Researcher: The target is EspL, an ESX-1 secretion-associated protein from Mycolicibacterium. Its site combines helical surfaces with an exposed strand edge.

Target sequence: MTEQQFPQHPRVTETMDLINHAMALYDRLIEAQNTNSTTATDSTKTVAVTVNHFRWLTGVWIAPGTRTIGAAAFNKRLAEALANANALAQESADAIEAEHTRELDIAQRKVEEMVARYEGAPPSAVSAPVALPTLPTATPAASNDRW

Starting minibinder, 73 residues: SELDDAILQLIISAAREKNGEVDESAIEFDEDTNVVTIPPGPGKKLSPQERLRRKRADLRATALDILDDFDDD

Modeller: Every structure and effect here comes from computer prediction, with nothing measured in a lab. Each step is compared with the parent sequence, the best design so far.

Researcher: Binder Phe70, late in the second helix, touches target Phe6, His9, Val12 and Tyr118. What does Phe70Trp do?

Modeller: Predicted binding is about unchanged. The larger ring trades target Phe6 for Pro123, apparently an even exchange. A step without a gain is not carried forward.

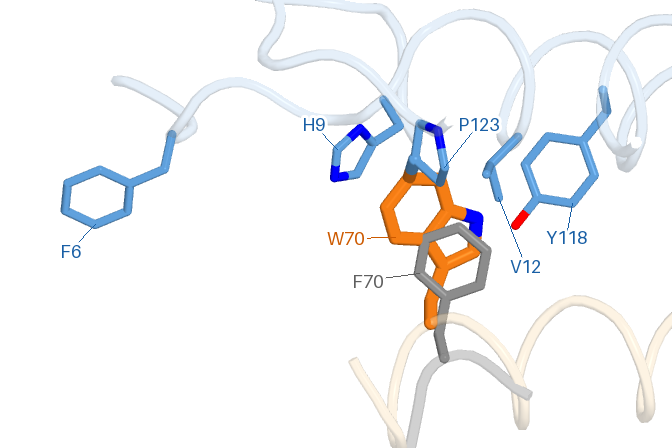
Phe70Trp, with the old side chain gray, the new one orange, and target residues including Phe6, Tyr118 and Pro123 blue. Dashes in these pictures mark polar contacts in a single prediction; the discussion ignores those that don't recur across predictions.

Researcher: And Lys44Ala, Phe70Glu and Asp71Pro together? Lys44 grazes target Trp56, while Phe70 and Asp71 share target Phe6.

Modeller: Binding is predicted to stay similar. Glu70 still meets target His9 and Val12, while Ala44 and Pro71 make no lasting contact. The ring at position 70 seems dispensable.

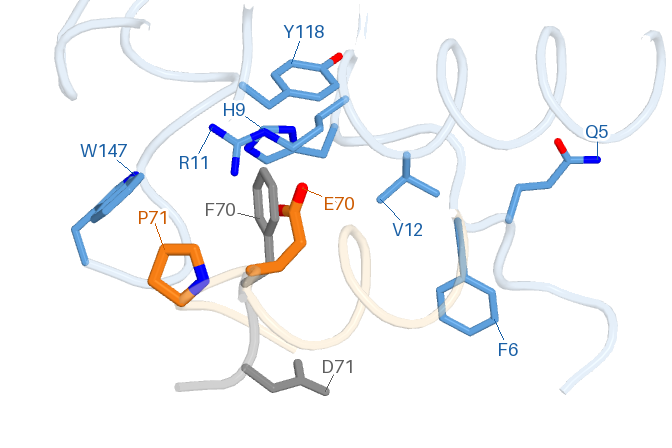
Phe70Glu and Asp71Pro near target Phe6, His9 and Val12.

Researcher: What about Ala63Ile? This second-helix alanine rests against target Met16 and Ile19.

Modeller: No real change in binding is predicted. Isoleucine keeps only Ile19 and the binder shifts, perhaps to accommodate the bulk.

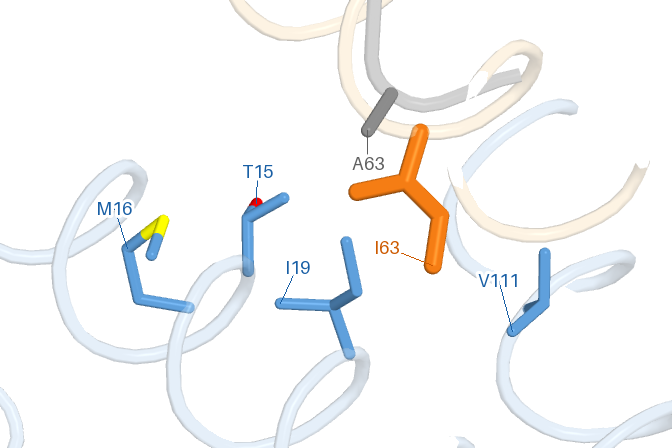
Ala63Ile beside target Met16 and Ile19.

Researcher: Binder Lys45, early in that helix, lies against target Trp147. How does Lys45Leu fare?

Modeller: Modelled binding holds level. Leucine finds no steady partner, so that contact with the target's tail probably contributes little.

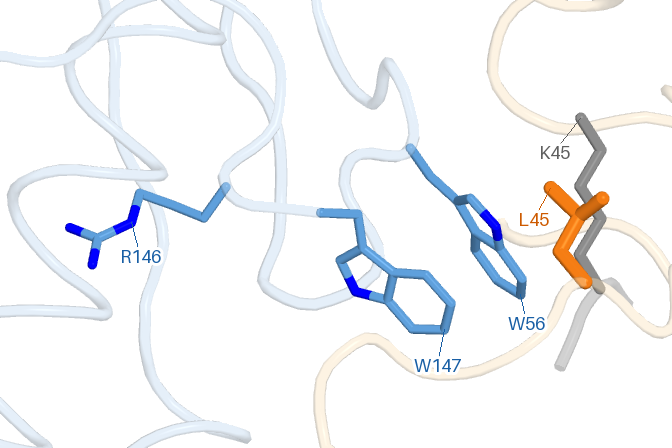
Lys45Leu with target Trp56, Arg146 and Trp147.

Researcher: And Leu59Met, mid-helix, where leucine sits on target Ala22, Met23 and Tyr26?

Modeller: It is predicted to leave binding much the same. The flexible methionine keeps Ala22 and Tyr26 and reaches target Ile19 instead of Met23, plausibly covering a comparable nonpolar surface.

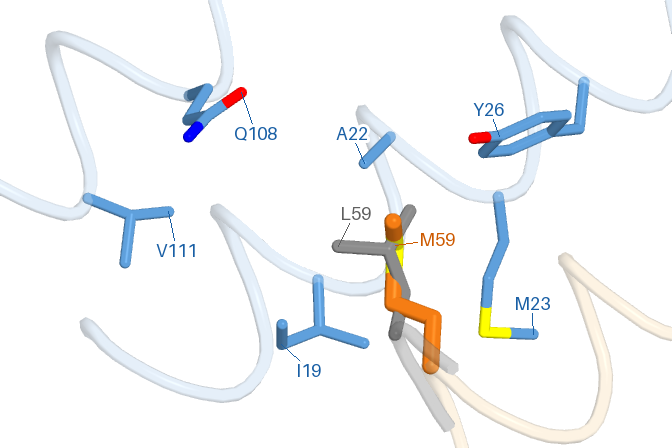
Leu59Met among target Ile19, Ala22, Met23 and Tyr26.

Researcher: What of Val35Thr, Lys44Arg and Ala63Glu? Val35, on the binder's second strand, touches target Trp61; the others face target Trp56 and the Met16–Ile19 patch, respectively.

Modeller: Together they are neutral for predicted binding. Thr35 only brushes the target strand, Arg44 settles against target Trp56, and Glu63 keeps target Ile19. Small gains and losses may cancel.

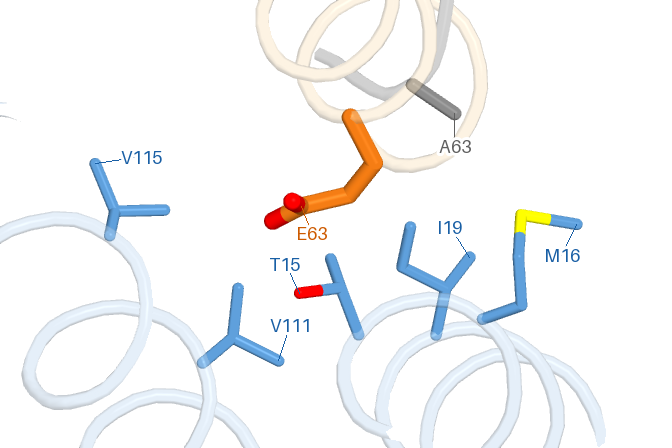
Ala63Glu near target Thr15, Met16 and Ile19.

Researcher: In the binder's first helix, Leu10 meets target Ala71, Phe74 and Asn75. What does Leu10Tyr do?

Modeller: Expected binding hardly moves. Tyrosine keeps Ala71 and Asn75 but loses Phe74, while binder Ile7 picks up Ala71, possibly compensating.

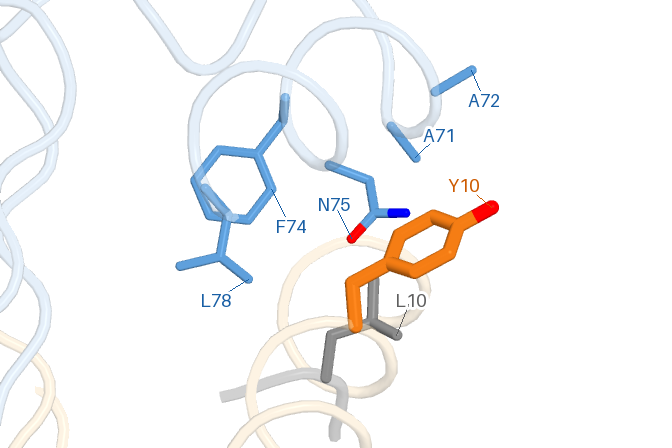
Leu10Tyr beside target Ala71, Phe74 and Asn75.

Researcher: And Leu3Ile, Ile7Leu and Ala63Val? Leu3 touches target Arg67, Ile7 touches Arg67 and Phe74, and Ala63 touches Met16 and Ile19.

Modeller: The prediction is for similar binding. In a shifted pose, Ile3 merely skims the target, Leu7 keeps the same partners, and Val63 retains target Ile19. All remain nonpolar, which may explain the tolerance.

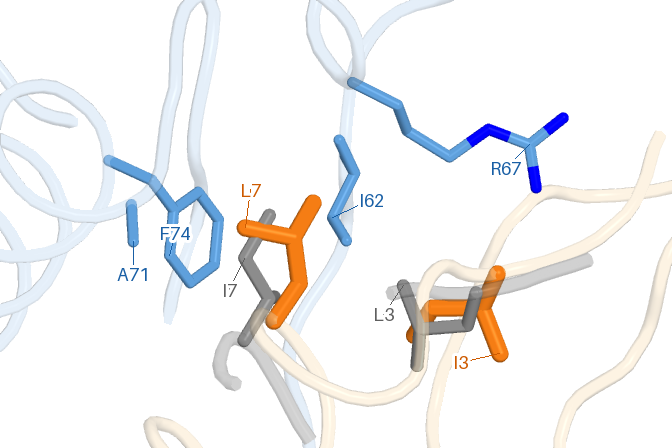
Ile7Leu and Leu3Ile with target Ile62, Arg67 and Phe74.

Researcher: What about Phe29Ile, Leu52Glu and Asp71Glu? Phe29, on the first strand, meets target Arg67; Leu52 covers target Tyr26, Leu29 and Ile30; Asp71 meets target Phe6.

Modeller: Computed binding is essentially unaltered. The binder shifts, Ile29 and Glu71 disengage, and Glu52 keeps only target Leu29. The contacts don't explain why these losses cost so little.

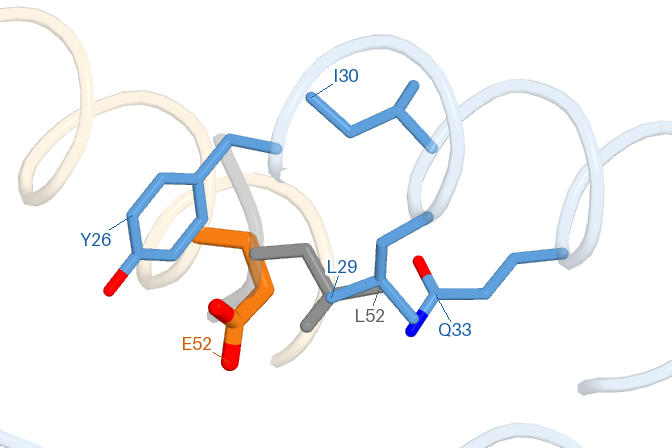
Leu52Glu near target Tyr26, Leu29 and Ile30.

Researcher: And Lys55Arg, Ile66Tyr and Phe70Asp? Lys55 lies on target Tyr26, and the other two share target Tyr118.

Modeller: This step is predicted neither to boost nor to diminish binding. The pose moves, and Arg55 adds target Pro133 and a hydrogen bond to target Thr134's backbone. Tyr66 switches to target Val115, while Asp70 loses contact, perhaps offsetting any gain.

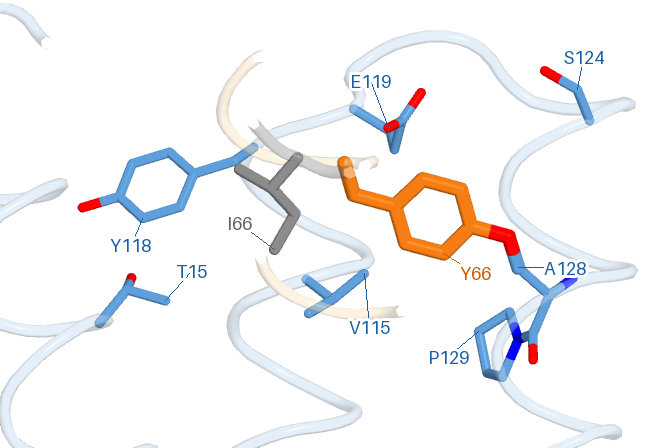
Ile66Tyr with target Val115, Tyr118 and Glu119.

Researcher: How about Asn19Tyr, Arg54Asn and Leu59Trp? Asn19 touches target Trp56 and hydrogen-bonds to target Leu57's backbone. Arg54 has no steady partner, and Leu59 sits on target Ala22, Met23 and Tyr26.

Modeller: They are predicted to diminish binding, so the parent sequence stays. Tyr19 loses the hydrogen bond, Asn54 remains free, and Trp59 trades target Met23 for Ile19 and Leu135. The binder shifts, and its Lys18 loses a hydrogen bond to target Asn86. Lost polar anchoring or tryptophan's bulk could be responsible; neither is isolated.

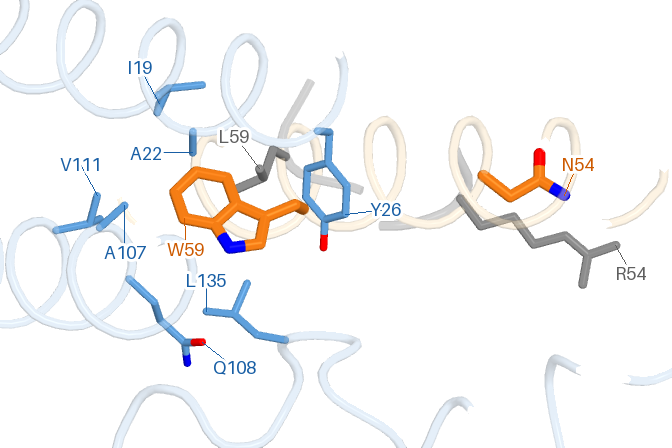
Leu59Trp and Arg54Asn with target Ile19, Ala22, Tyr26 and Leu135.

Researcher: Binder Ala6, in the first helix, just reaches target Ala71. What does Ala6Thr do?

Modeller: It makes little difference to predicted binding. Threonine touches Ala71 just as lightly, suggesting a peripheral position.

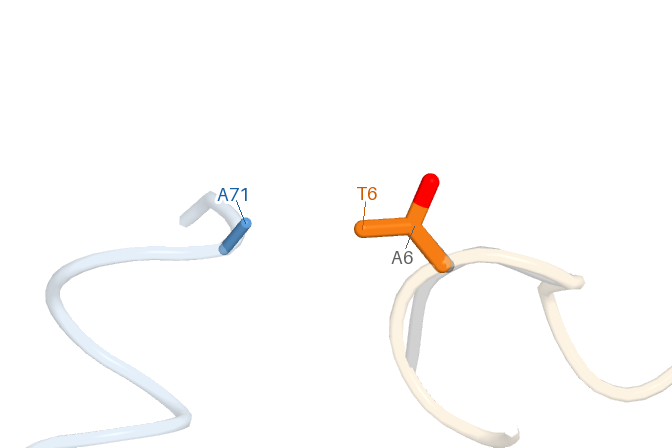
Ala6Thr beside target Ala71.

Researcher: And Arg51Lys, Ile66Leu and Asp69Val? Arg51 forms a salt bridge with target Glu97, Ile66 rests on target Tyr118, and Asp69 grazes that ring.

Modeller: Binding is expected to remain comparable. The bridge disappears, Leu66 meets target Thr15, Met114, Val115 and Glu119, and Val69 stays marginal. Either the bridge matters little or the new packing compensates.

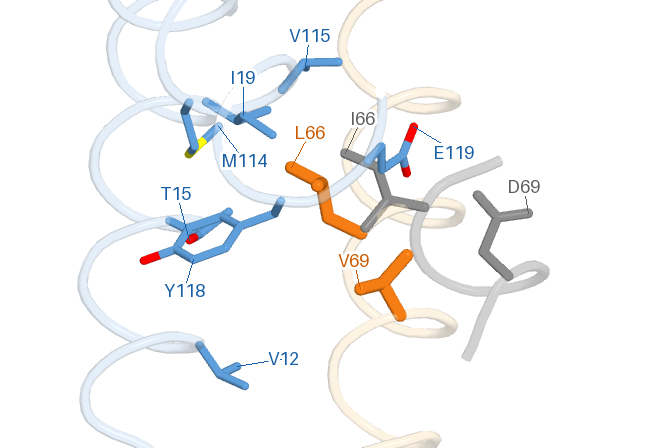
Ile66Leu and Asp69Val near target Met114, Val115, Tyr118 and Glu119.

Researcher: What about Ile11Ala, Arg51Lys and Asp71Gly? Ile11, in the first helix, contacts target Val60 and Phe74; the others meet target Glu97 and Phe6, respectively.

Modeller: This combination is predicted to diminish binding sharply and is dropped. Ala11 keeps Val60 but cannot reach Phe74, and the other two lose their partners. Earlier steps tolerate Arg51Lys and other replacements of Asp71, so a hydrophobic gap at position 11 is the likeliest cause, though unproven.

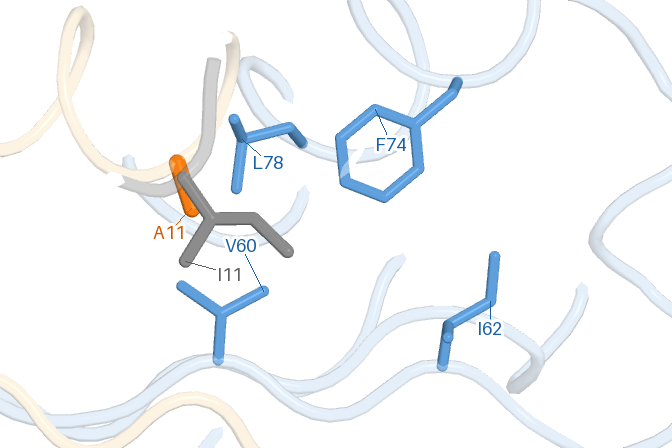
Ile11Ala among target Val60, Ile62, Phe74 and Leu78.

Researcher: And Leu52Ile, where leucine covers target Tyr26, Leu29 and Ile30?

Modeller: Predicted binding stays about where it is. Isoleucine keeps the same partners, as seems reasonable for an equally sized nonpolar side chain.

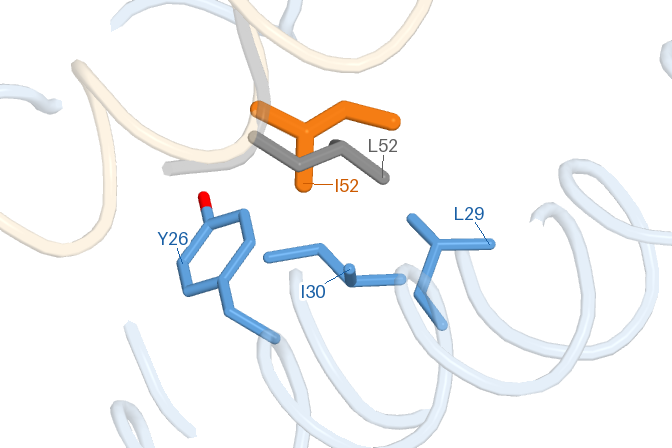
Leu52Ile against target Tyr26, Leu29 and Ile30.

Researcher: Binder Pro48, early in the second helix, leans on target Phe54. What does Pro48Lys do?

Modeller: It is predicted to boost binding and joins the parent sequence. Lys48 itself has no stable contact, but binder Leu46 now meets Phe54 and binder Gln49 hydrogen-bonds to target Gln33, while binder Arg51 loses its salt bridge. Proline lacks a backbone amide hydrogen, so replacing it may let the helix settle differently and place its neighbours better.

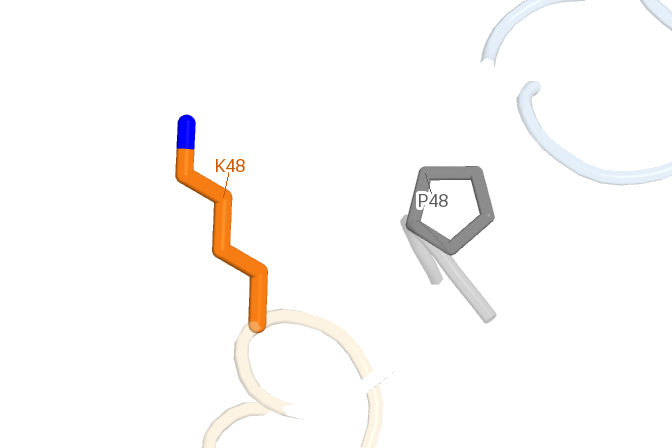
Pro48Lys, with the old binder overlaid on the new pose and no target residue close enough to draw.

Researcher: On that parent sequence, what of Lys45Leu, Arg51Pro and Leu67Phe? Lys45 and Arg51 now lack steady partners, and Leu67 touches target Met16.

Modeller: A boost to binding is predicted, and all three are carried forward. Leu45 takes over target Phe54 from binder Leu46, and Lys48 lies against target Phe54 and Trp56. Pro51 and Phe67 make no lasting contact. Better cover of those target rings may help, but no substitution can take sole credit, and Lys45Leu alone is neutral in the starting design.

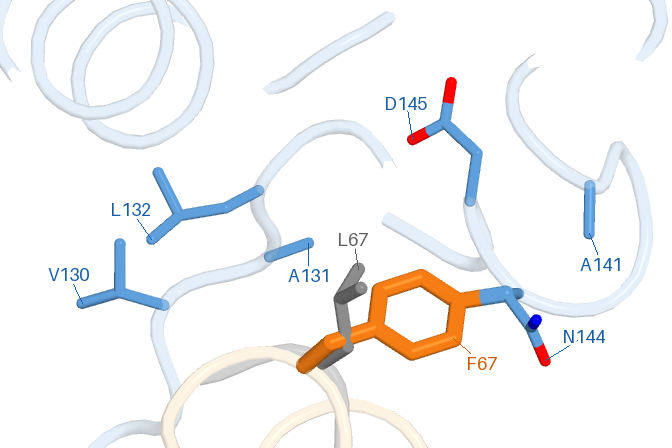
Leu67Phe, with the old binder overlaid on the new pose, near target Val130, Ala131 and Leu132.

Researcher: Binder Val36, on the second strand, pairs its backbone with that of target Val60. What about Val36Asp?

Modeller: Binding is predicted to diminish greatly, so valine stays. The binder cannot be placed reliably, leaving its new contacts unknown. Aspartate generally suits strands poorly and would probably bring a charge into nonpolar surroundings.

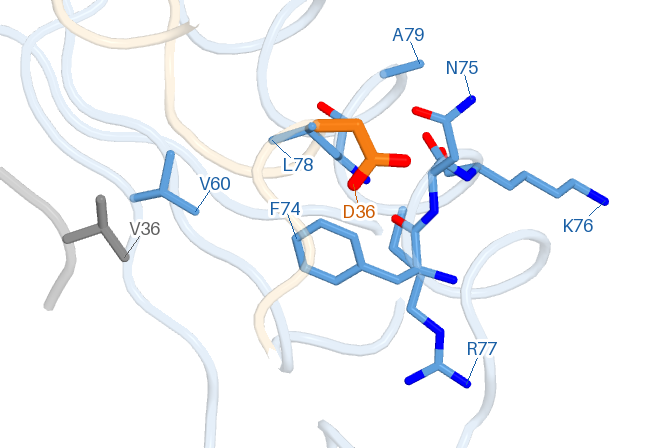
Val36Asp, overlaid on the earlier design's pose, with target Val60, Phe74 and Leu78.

Researcher: And Ala15Arg, Lys55Pro and Arg60Lys? Ala15 grazes target Leu57, Lys55 lies on target Tyr26, and Arg60 on target Met23.

Modeller: They are predicted to diminish binding severely and are not kept. The pose changes: Arg15 meets target Trp56 and hydrogen-bonds to target Leu57's backbone, Pro55 moves to target Leu104, and Lys60 disengages. Binder Leu45 and Lys48 both leave target Phe54. A mid-helix proline may distort the helix in a way that Pro51, nearer its start, does not, though the other substitutions could contribute.

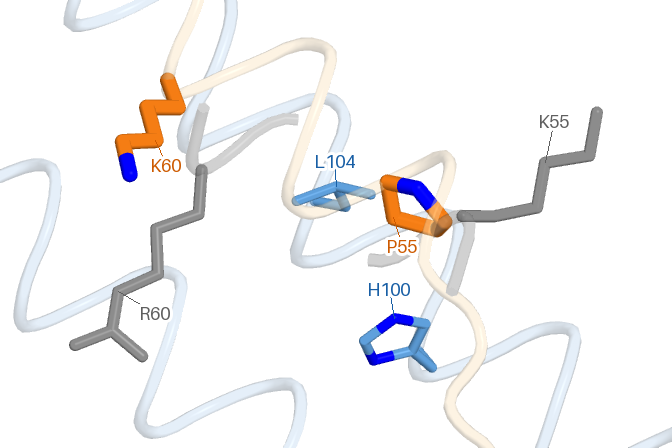
Lys55Pro and Arg60Lys, with the old binder overlaid on the new pose, near target His100 and Leu104.

Researcher: Which design is best overall?

Modeller: The one carrying Lys45Leu, Pro48Lys, Arg51Pro and Leu67Phe. Together these are predicted to boost binding over the start, with a confidently modelled interface.

Final sequence: SELDDAILQLIISAAREKNGEVDESAIEFDEDTNVVTIPPGPGKLLSKQEPLRRKRADLRATALDIFDDFDDD

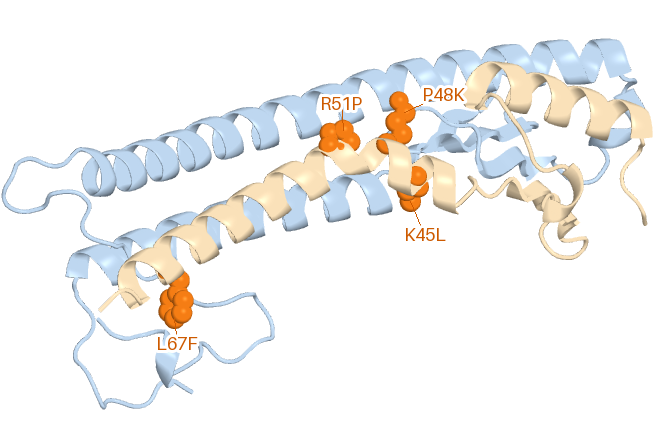
The final complex, with the target pale blue, the binder pale orange, and side chains that differ from the start as orange spheres.

Researcher: What does this target want from a binder?

Modeller: The predictions favor a strand whose Asn34, Val36 and Ile38 pair backbones with target Ile62, Val60 and Thr58. Beside it, they favor sizeable hydrophobic side chains at binder positions 7, 10 and probably especially 11, around target Phe74. Binder Lys18 and Asn19 supply hydrogen bonds to target Asn86 and Leu57.

On the second helix, they favor Leu45 and Lys48 laying their aliphatic chains by target Phe54 and Trp56. Binder Leu52, Lys55, Arg56 and Leu59 surround target Tyr26, and Arg56 forms a salt bridge with target Asp27. Leucine or methionine serves at binder position 59, while positions 52, 63, 66 and 70 accept varied chemistry.

They argue against aspartate at binder position 36. Less certainly, because these come from combined substitutions, they also disfavor shrinking Ile11, placing proline at 55, and pairing bulky aromatics at 19 and 59.